Reading a Helical Binder Against a Helix-Turn-Helix Protein

Target, the resolvase helix-turn-helix domain protein from Methanococcaceae: MIELKFHRFLKWDEINELVEKAKNTMVVVKLPNSIFNSPKMEYKINFMKQNHIIVEIDNEKRGRNKKINNELKEKILELYKEGYTINQIAEIMKLPKSTLFTNVKQEINEIKTNSKKEELQTITYQYKEYLIKNDLYNPYIETQFMELKVYVDNEDIETAYNKLKEILQYIKTQRKNKK
Starting binder, a minibinder of 74 residues: MREVIELLAKAPYPRDIGKYVRILRIIAELFDEDDAREANEILDEVEAAKSRREKRRAVRRLMRLDRKVEAKNN

In silico complex, binder last:
């Protein structure tokens, strides 16, 4: 059995040589989908089949595009984690911004969500310290911070920020009334 | 607030600087009106800083403001 892969259109000389070989052994020709389905190859493929050559589509994906995209993605995320903006990464890597965003959208959103969680946790700590230090911490406000923590833990970032704004307004009101 | 200002001082990258500036602006909402205004003016200078020296100078001013605000609350 002879198995051959071609990545370009076959010449008649090549086809005639394969037909001669097919007289003595099984011959299999594999072609990319674009070549197999090309009108330029239609007659040549039919001729090969009539002469006992098996012609198949080579469905093996060219792996270079997939490997390059993964390496590209890892580089983009490395730069993003180091603190570069998408605009800066586009300049460094010489890529369009839309190409960058499309490749890493989900991973960047996860990084942004985790950054917002850390931000909320830091602000909450500072607000609690302020209230305790100024003798404004009470069971009501403790309950509000517990609700805020639930929203943060559930990654409900918008609701968490809205609760934080409510807490700030309460603090401002209590400070004004106490003074 | 001092802990966050120290993180800002050490931050080498724009994303980290922007994050800590944002956190400090939200914390500054606890200050009285004049101190909050001063804090936000200093934070504007941090974001506009074109050198490490300019950033350090603004950070030192922010540390002085933090001490002033703490003294008022004690």
């Amino acid at each position: 059995m002879i198995e051959l892969k071609f990545h370009r259109f076959l010449k008649w000389d090549e086809i005639n040589e394969l037909v001669e070989k097919a007289k003595n052994t099984m011959v299999v020709v594999k072609l990319p989908n674009s070549i197999f389905n090309s009108p330029k190859m239609e007659y040549k493929i039919n001729f090969m089949k009539q002469n006992h050559i098996i012609v198949e589509i080579d469905n093996e994906k060219r792996g270079r595009n997939k490997k390059i995209n993964n390496e590209l993605k890892e580089k983009i995320l490395e730069l993003y984690k180091e603190g570069y903006t998408i605009n800066q990464i586009a300049e460094i890597m010489k890529l369009p911004k839309s190409t960058l965003f499309t490749n890493v959208k989900q991973e960047i959103n996860e990084i942004k969500t985790n950054s917002k969680k850390e931000e909320l946790q830091t602000i909450t700590y500072q607000y609690k310290e302020y209230l305790i230090k100024n003798d404004l911490y009470n069971p009501y406000i403790e309950t509000q911070f517990m609700e805020l923590k639930v929203y943060v833990d559930n990654e409900d970032i918008e609701t968490a920020y809205n609760k934080l704004k409510e807490i700030l307004q309460y603090i401002k009101t209590q400070r004004k009334n106490k003074k | 607030m001092r802990e966050v200002i120290e993180l800002l001082a050490k931050a080498p990258y724009p994303r980290d600087i922007g994050k800590y500036v944002r956190i400090l602006r939200i914390i500054a909402e606890l200050f009285d009106e004049d101190d909050a205004r001063e804090a936000n003016e200093i934070l504007d200078e941090v974001e506009a800083a074109k050198s490490r020296r300019e950033k350090r100078r603004a950070v030192r001013r922010l540390m002085r403001l933090d001490r002033k605000v703490e003294a008022k609350n004690n």

Helix-turn-helix domains are best known for binding DNA. The surface used here is built mostly from the target's helices. At one end lies a short stretch around Y80, K81 and E82, running into a loop at G83, Y84 and T85. In the middle is a helix bearing E118, E119, T122, I123, Q126, Y127 and Y130. At the far end, L168, I171, K172 and R175 come in from another helix. The site is therefore acidic in one part, greasy in another and basic at its far edge.

The binder meets this surface mainly with its second helix. Binder R15 hydrogen-bonds to the target's backbone at Y80 and Y84, K19 forms a salt bridge with E118, and R22 forms one with E119. Further along, I23, I26 and I27 lie over the middle helix, and L30 sits among Y127, Y130, L168 and I171. Just before this helix, Y13 rests on E82.

The structures and the binding effects described here are all computed, and none has been tested by experiment. Each step below makes one or two swaps in the parent, meaning the best design so far, and a changed design becomes the new parent only if it ranks higher.

The first step is Y13G, in the loop before the binder's second helix. The calculation puts it level with the parent, which is kept. Y13 lies against the target's E82, while G13, having no side chain, makes only slight contact with E82 and G83. Binder I23 also loses its contact with T122. The tyrosine's contact with E82 seems to be worth little by itself.

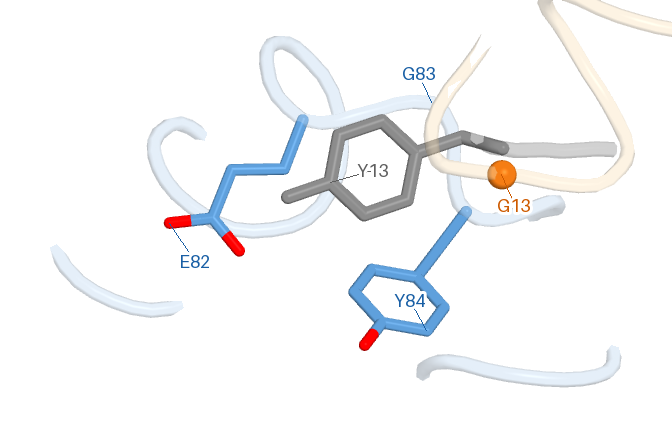
Close-up of Y13G, with the old side chain in gray, the new one in orange and the target's E82, G83 and Y84 in blue. In every panel, a dashed line is a polar contact in that particular model; the text follows the consensus of the predictions, so the two can differ.

The second step is L30Y, near the end of the binder's second helix. This swap is predicted to impair binding severely, and the parent stays. L30 touches the target's Y127, Y130, L168 and I171, and its backbone hydrogen-bonds to R175. With Y30 the model no longer finds a placement that can be trusted, so there are no new contacts to read. A likely reason is size, since tyrosine is bulkier than the leucine this greasy spot holds.

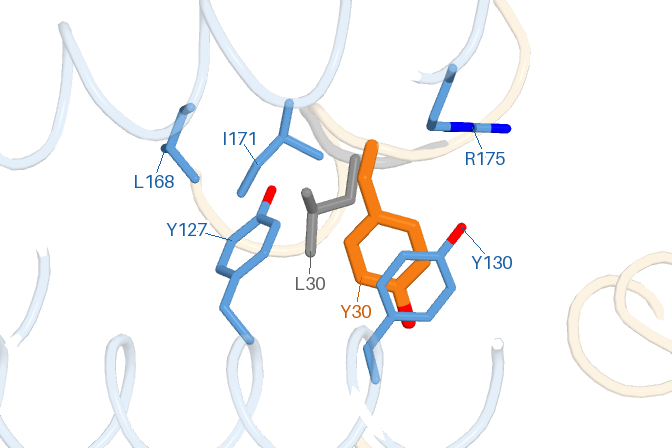
Close-up of L30Y, with the target's Y127, Y130, L168, I171 and R175.

The third step returns to that position with L30F and adds N73D, in the binder's last helix. The pair is strongly disfavored by the calculation, and the parent is unchanged. L30 has the same neighbors as before, and N73 only grazes the target's Y130 and N134. Again the complex has no reliable placement. Phenylalanine is greasy but, like tyrosine, larger than leucine, which fits the idea of limited room, though two swaps made together cannot be told apart here.

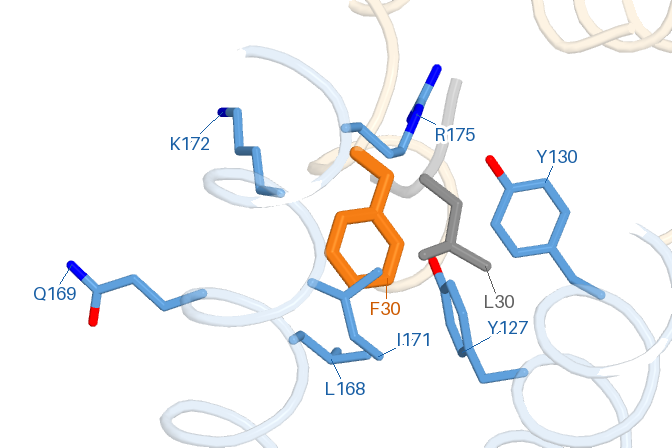
Close-up of L30F, with the target's Y127, Y130, L168, Q169, I171, K172 and R175.

The fourth step makes N73D alone. It ranks about equal to the parent, which is retained. D73 gives up the faint contact with the target's Y130 and N134, and binder I23 loses T122, at no clear predicted cost. Because this swap is nearly neutral by itself, the collapse in the previous step most likely came from L30F.

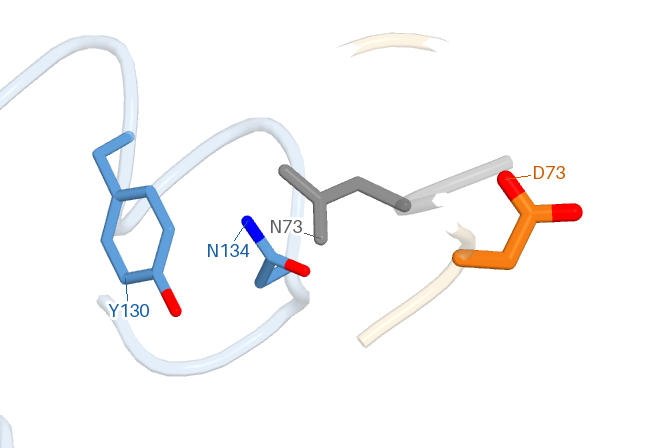
Close-up of N73D, with the target's Y130 and N134.

The fifth step is P12K, in the loop ahead of the second helix. The new design is expected to be a stronger binder than the parent and takes its place. Neither P12 nor K12 has a lasting contact with the target, so the contacts do not explain the gain.

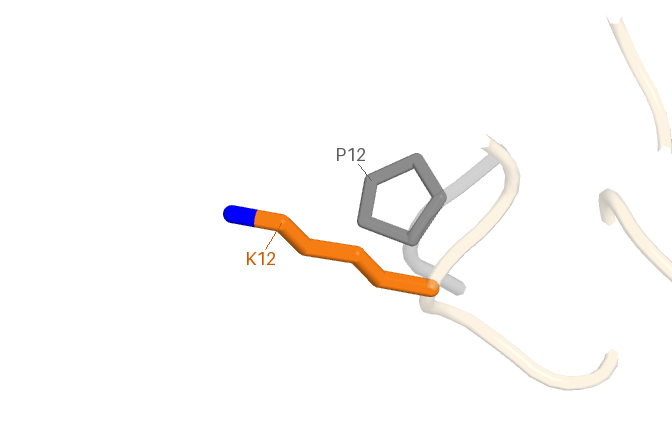
Close-up of P12K, where no target residue is near enough to be drawn.

The sixth step pairs I27L, in the middle of the second helix, with N73L in the last helix. Predicted affinity increases, and both swaps are carried forward. I27 touches only the target's Q126, whereas L27 reaches I123, Q126 and Y127. L73 now rests against Y130, which N73 merely grazed. One contact is lost, the backbone hydrogen bond from binder I26 to Y127. Added greasy contact may account for the gain, but the two swaps arrive together and their shares are unknown.

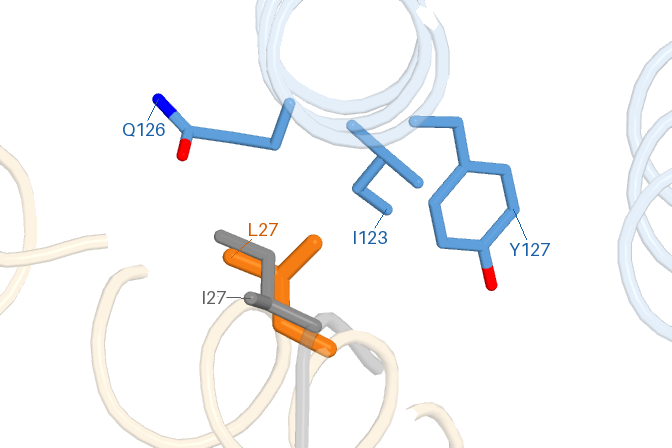
Close-up of I27L, with the target's I123, Q126 and Y127.

The seventh step is K19T, on the second helix. It ranks lower than the parent, which is kept. In this parent K19 has only light contact with the target's S115 and E118, and T19 has no lasting contact at all. The likely loss is one of charge: lysine is positive and suits an acidic neighbor, while threonine is neutral and shorter.

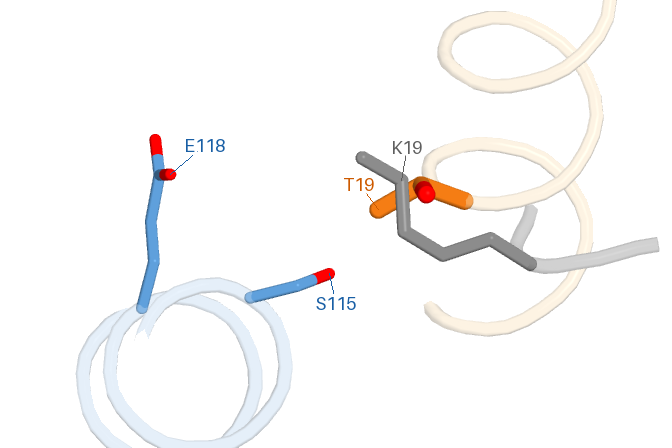
Close-up of K19T, with the target's S115 and E118.

The eighth step is L30Q. It is expected to be a weaker binder, so the parent stands. Q30 keeps its contacts with the target's Y127 and Y130 and the backbone hydrogen bond to R175, but loses L168 and I171. Binder E29 also loses L168. New contacts from V4, Y13 and I23 do not make up for this in the prediction. A polar side chain is probably a poor match for the greasy L168 and I171.

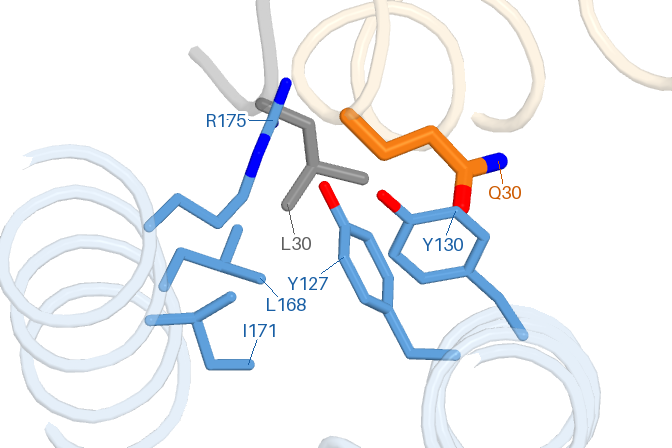
Close-up of L30Q, with the target's Y127, Y130, L168, I171 and R175.

The ninth step is F31M, in the loop after the second helix. The calculation sees no real difference, and the parent is unchanged. Both F31 and M31 only skim the target's R175, so there is little contact here to gain or lose.

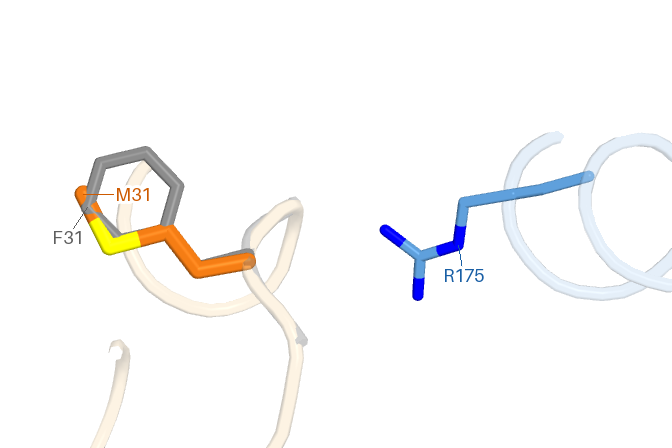
Close-up of F31M, with the target's R175.

The tenth step joins Y13F to R22N, on the second helix. Together they are predicted to impair binding, and neither is kept. F13 stays against the target's E82, much as Y13 did. At the other position, R22 has both packing and a salt bridge with E119, and N22 keeps only a hydrogen bond. The loss of a positive charge facing E119 is the more visible change, though the pair was not separated.

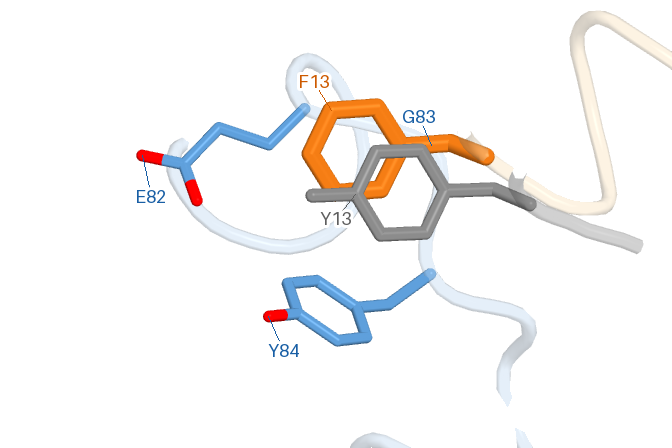
Close-up of Y13F, with the target's E82, G83 and Y84.

The eleventh step combines Y13H with L30E. Predicted affinity decreases sharply, and the parent remains. No trustworthy placement survives, so the new contacts of H13 and E30 cannot be described. A negative charge in the greasy setting of L30 is a plausible cause, but Y13H may also play a part.

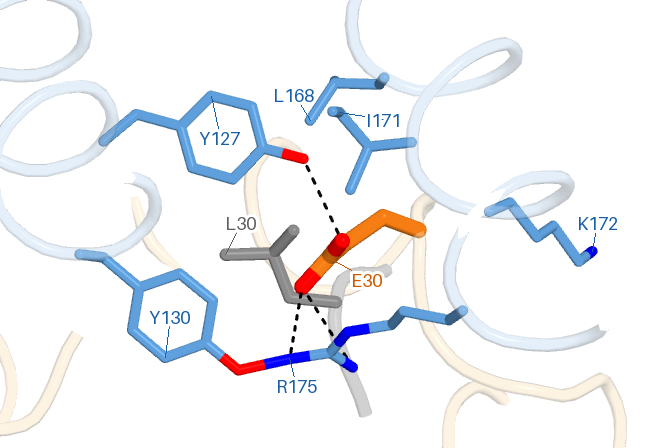
Close-up of L30E, with the target's Y127, Y130, L168, I171, K172 and R175.

The twelfth step is L27I, which undoes one of the swaps made in the sixth. It is disfavored by the calculation, and L27 stays. I27 again touches only the target's Q126, giving up I123 and Y127. The two side chains are equally greasy, so their difference in shape probably matters. This also indicates that I27L contributed to the earlier gain, while the share of N73L remains open.

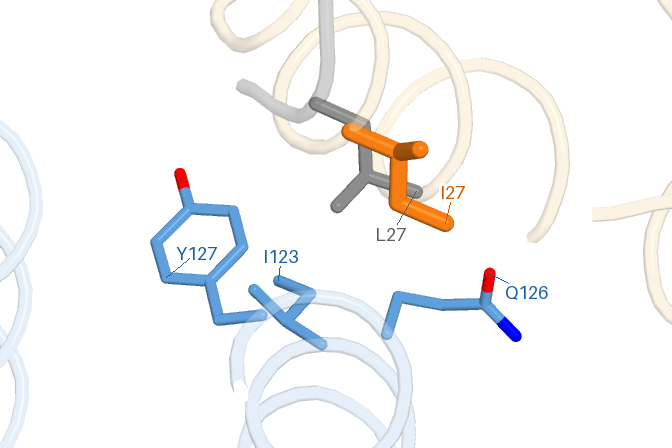
Close-up of L27I, with the target's I123, Q126 and Y127.

The thirteenth step pairs R15V with L30V, at opposite ends of the second helix. The result ranks far lower than the parent, which is retained. V15 loses the hydrogen bonds to the target's backbone at Y80 and Y84 and touches K81 instead. V30 keeps I171 and the backbone hydrogen bond to R175 but loses Y127, Y130 and L168. A new salt bridge from binder D32 to R175 does not rescue the prediction. Valine is too short to replace either side chain's reach, and the step cannot say which loss weighs more.

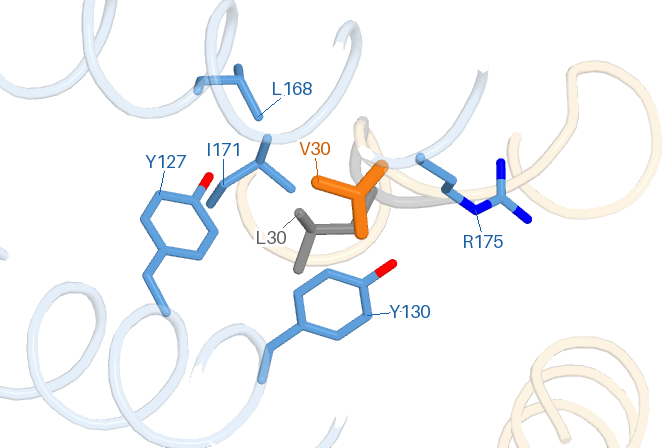
Close-up of L30V, with the target's Y127, Y130, L168, I171 and R175.

The fourteenth step brings back Y13G, now with I26A on the second helix. This pair is favored by the calculation and becomes the new parent. G13 has only slight contact with the target's E82, G83 and Y84. A26 still touches I123, and its backbone now hydrogen-bonds to Y127. Binder P14 gains Q88, I23 gains I123 and E29 gains K172, while L27 loses I123 and L30 loses L168. The smaller alanine may let the helix settle differently, but the gain belongs to the pair.

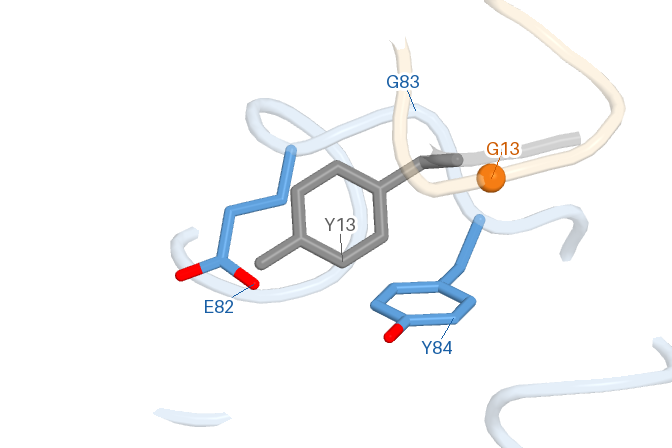
Close-up of Y13G, with the target's E82, G83 and Y84.

The fifteenth step is D16N, near the start of the second helix. It ranks higher than the parent and replaces it. D16 lies against the target's G83, with a hydrogen bond between the two backbones. The side chain of N16 hydrogen-bonds to the target's backbone at K81 and E82, and it touches E82 and G83. Removing a negative charge beside the acidic E82 probably helps.

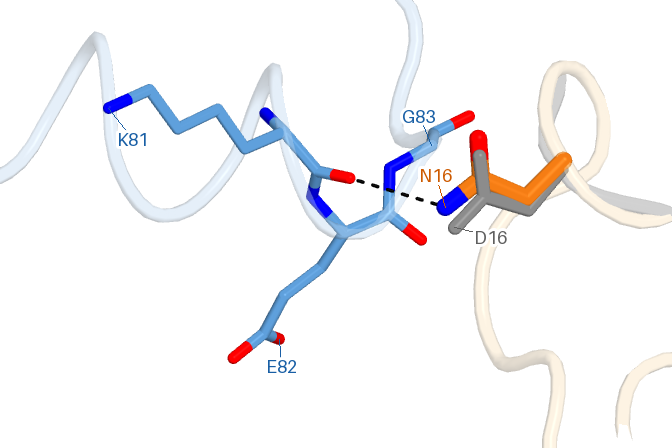
Close-up of D16N, with the target's K81, E82 and G83.

That was the last step, and its design is the best overall, predicted to bind far more strongly than the start. It carries P12K, Y13G, D16N, I26A, I27L and N73L.

Final binder: MREVIELLAKAKGPRNIGKYVRILRALAELFDEDDAREANEILDEVEAAKSRREKRRAVRRLMRLDRKVEAKLN

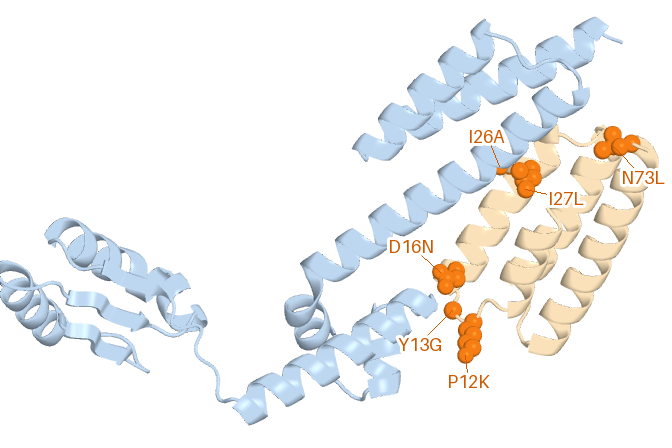
The whole final complex, with the target in pale blue, the binder in pale orange and the side chains that differ from the start as orange spheres.

Taken together, the predictions favor a binder helix whose character changes along its length to match the target. At position 30 they favor leucine: larger rings, a polar glutamine, and sets of swaps containing glutamate or valine all rank lower. At 27, leucine is preferred to isoleucine. Beside the target's acidic E118 and E119, they favor positive side chains, with lysine at 19 supported by a swap of its own and arginine at 22 only by a paired one. Near the loop at G83, they favor a neutral asparagine at 16 over aspartate, and keeping arginine at 15 looks wise, though it was changed only alongside L30. Glycine at 13 is tolerated, and alanine at 26 is promising but untested alone. Lysine at 12 is favored for reasons the contacts do not show, and leucine at 73 has support only as part of a pair. The things to avoid are bulk, polarity or charge at position 30, and the loss of positive charge facing E118 and E119.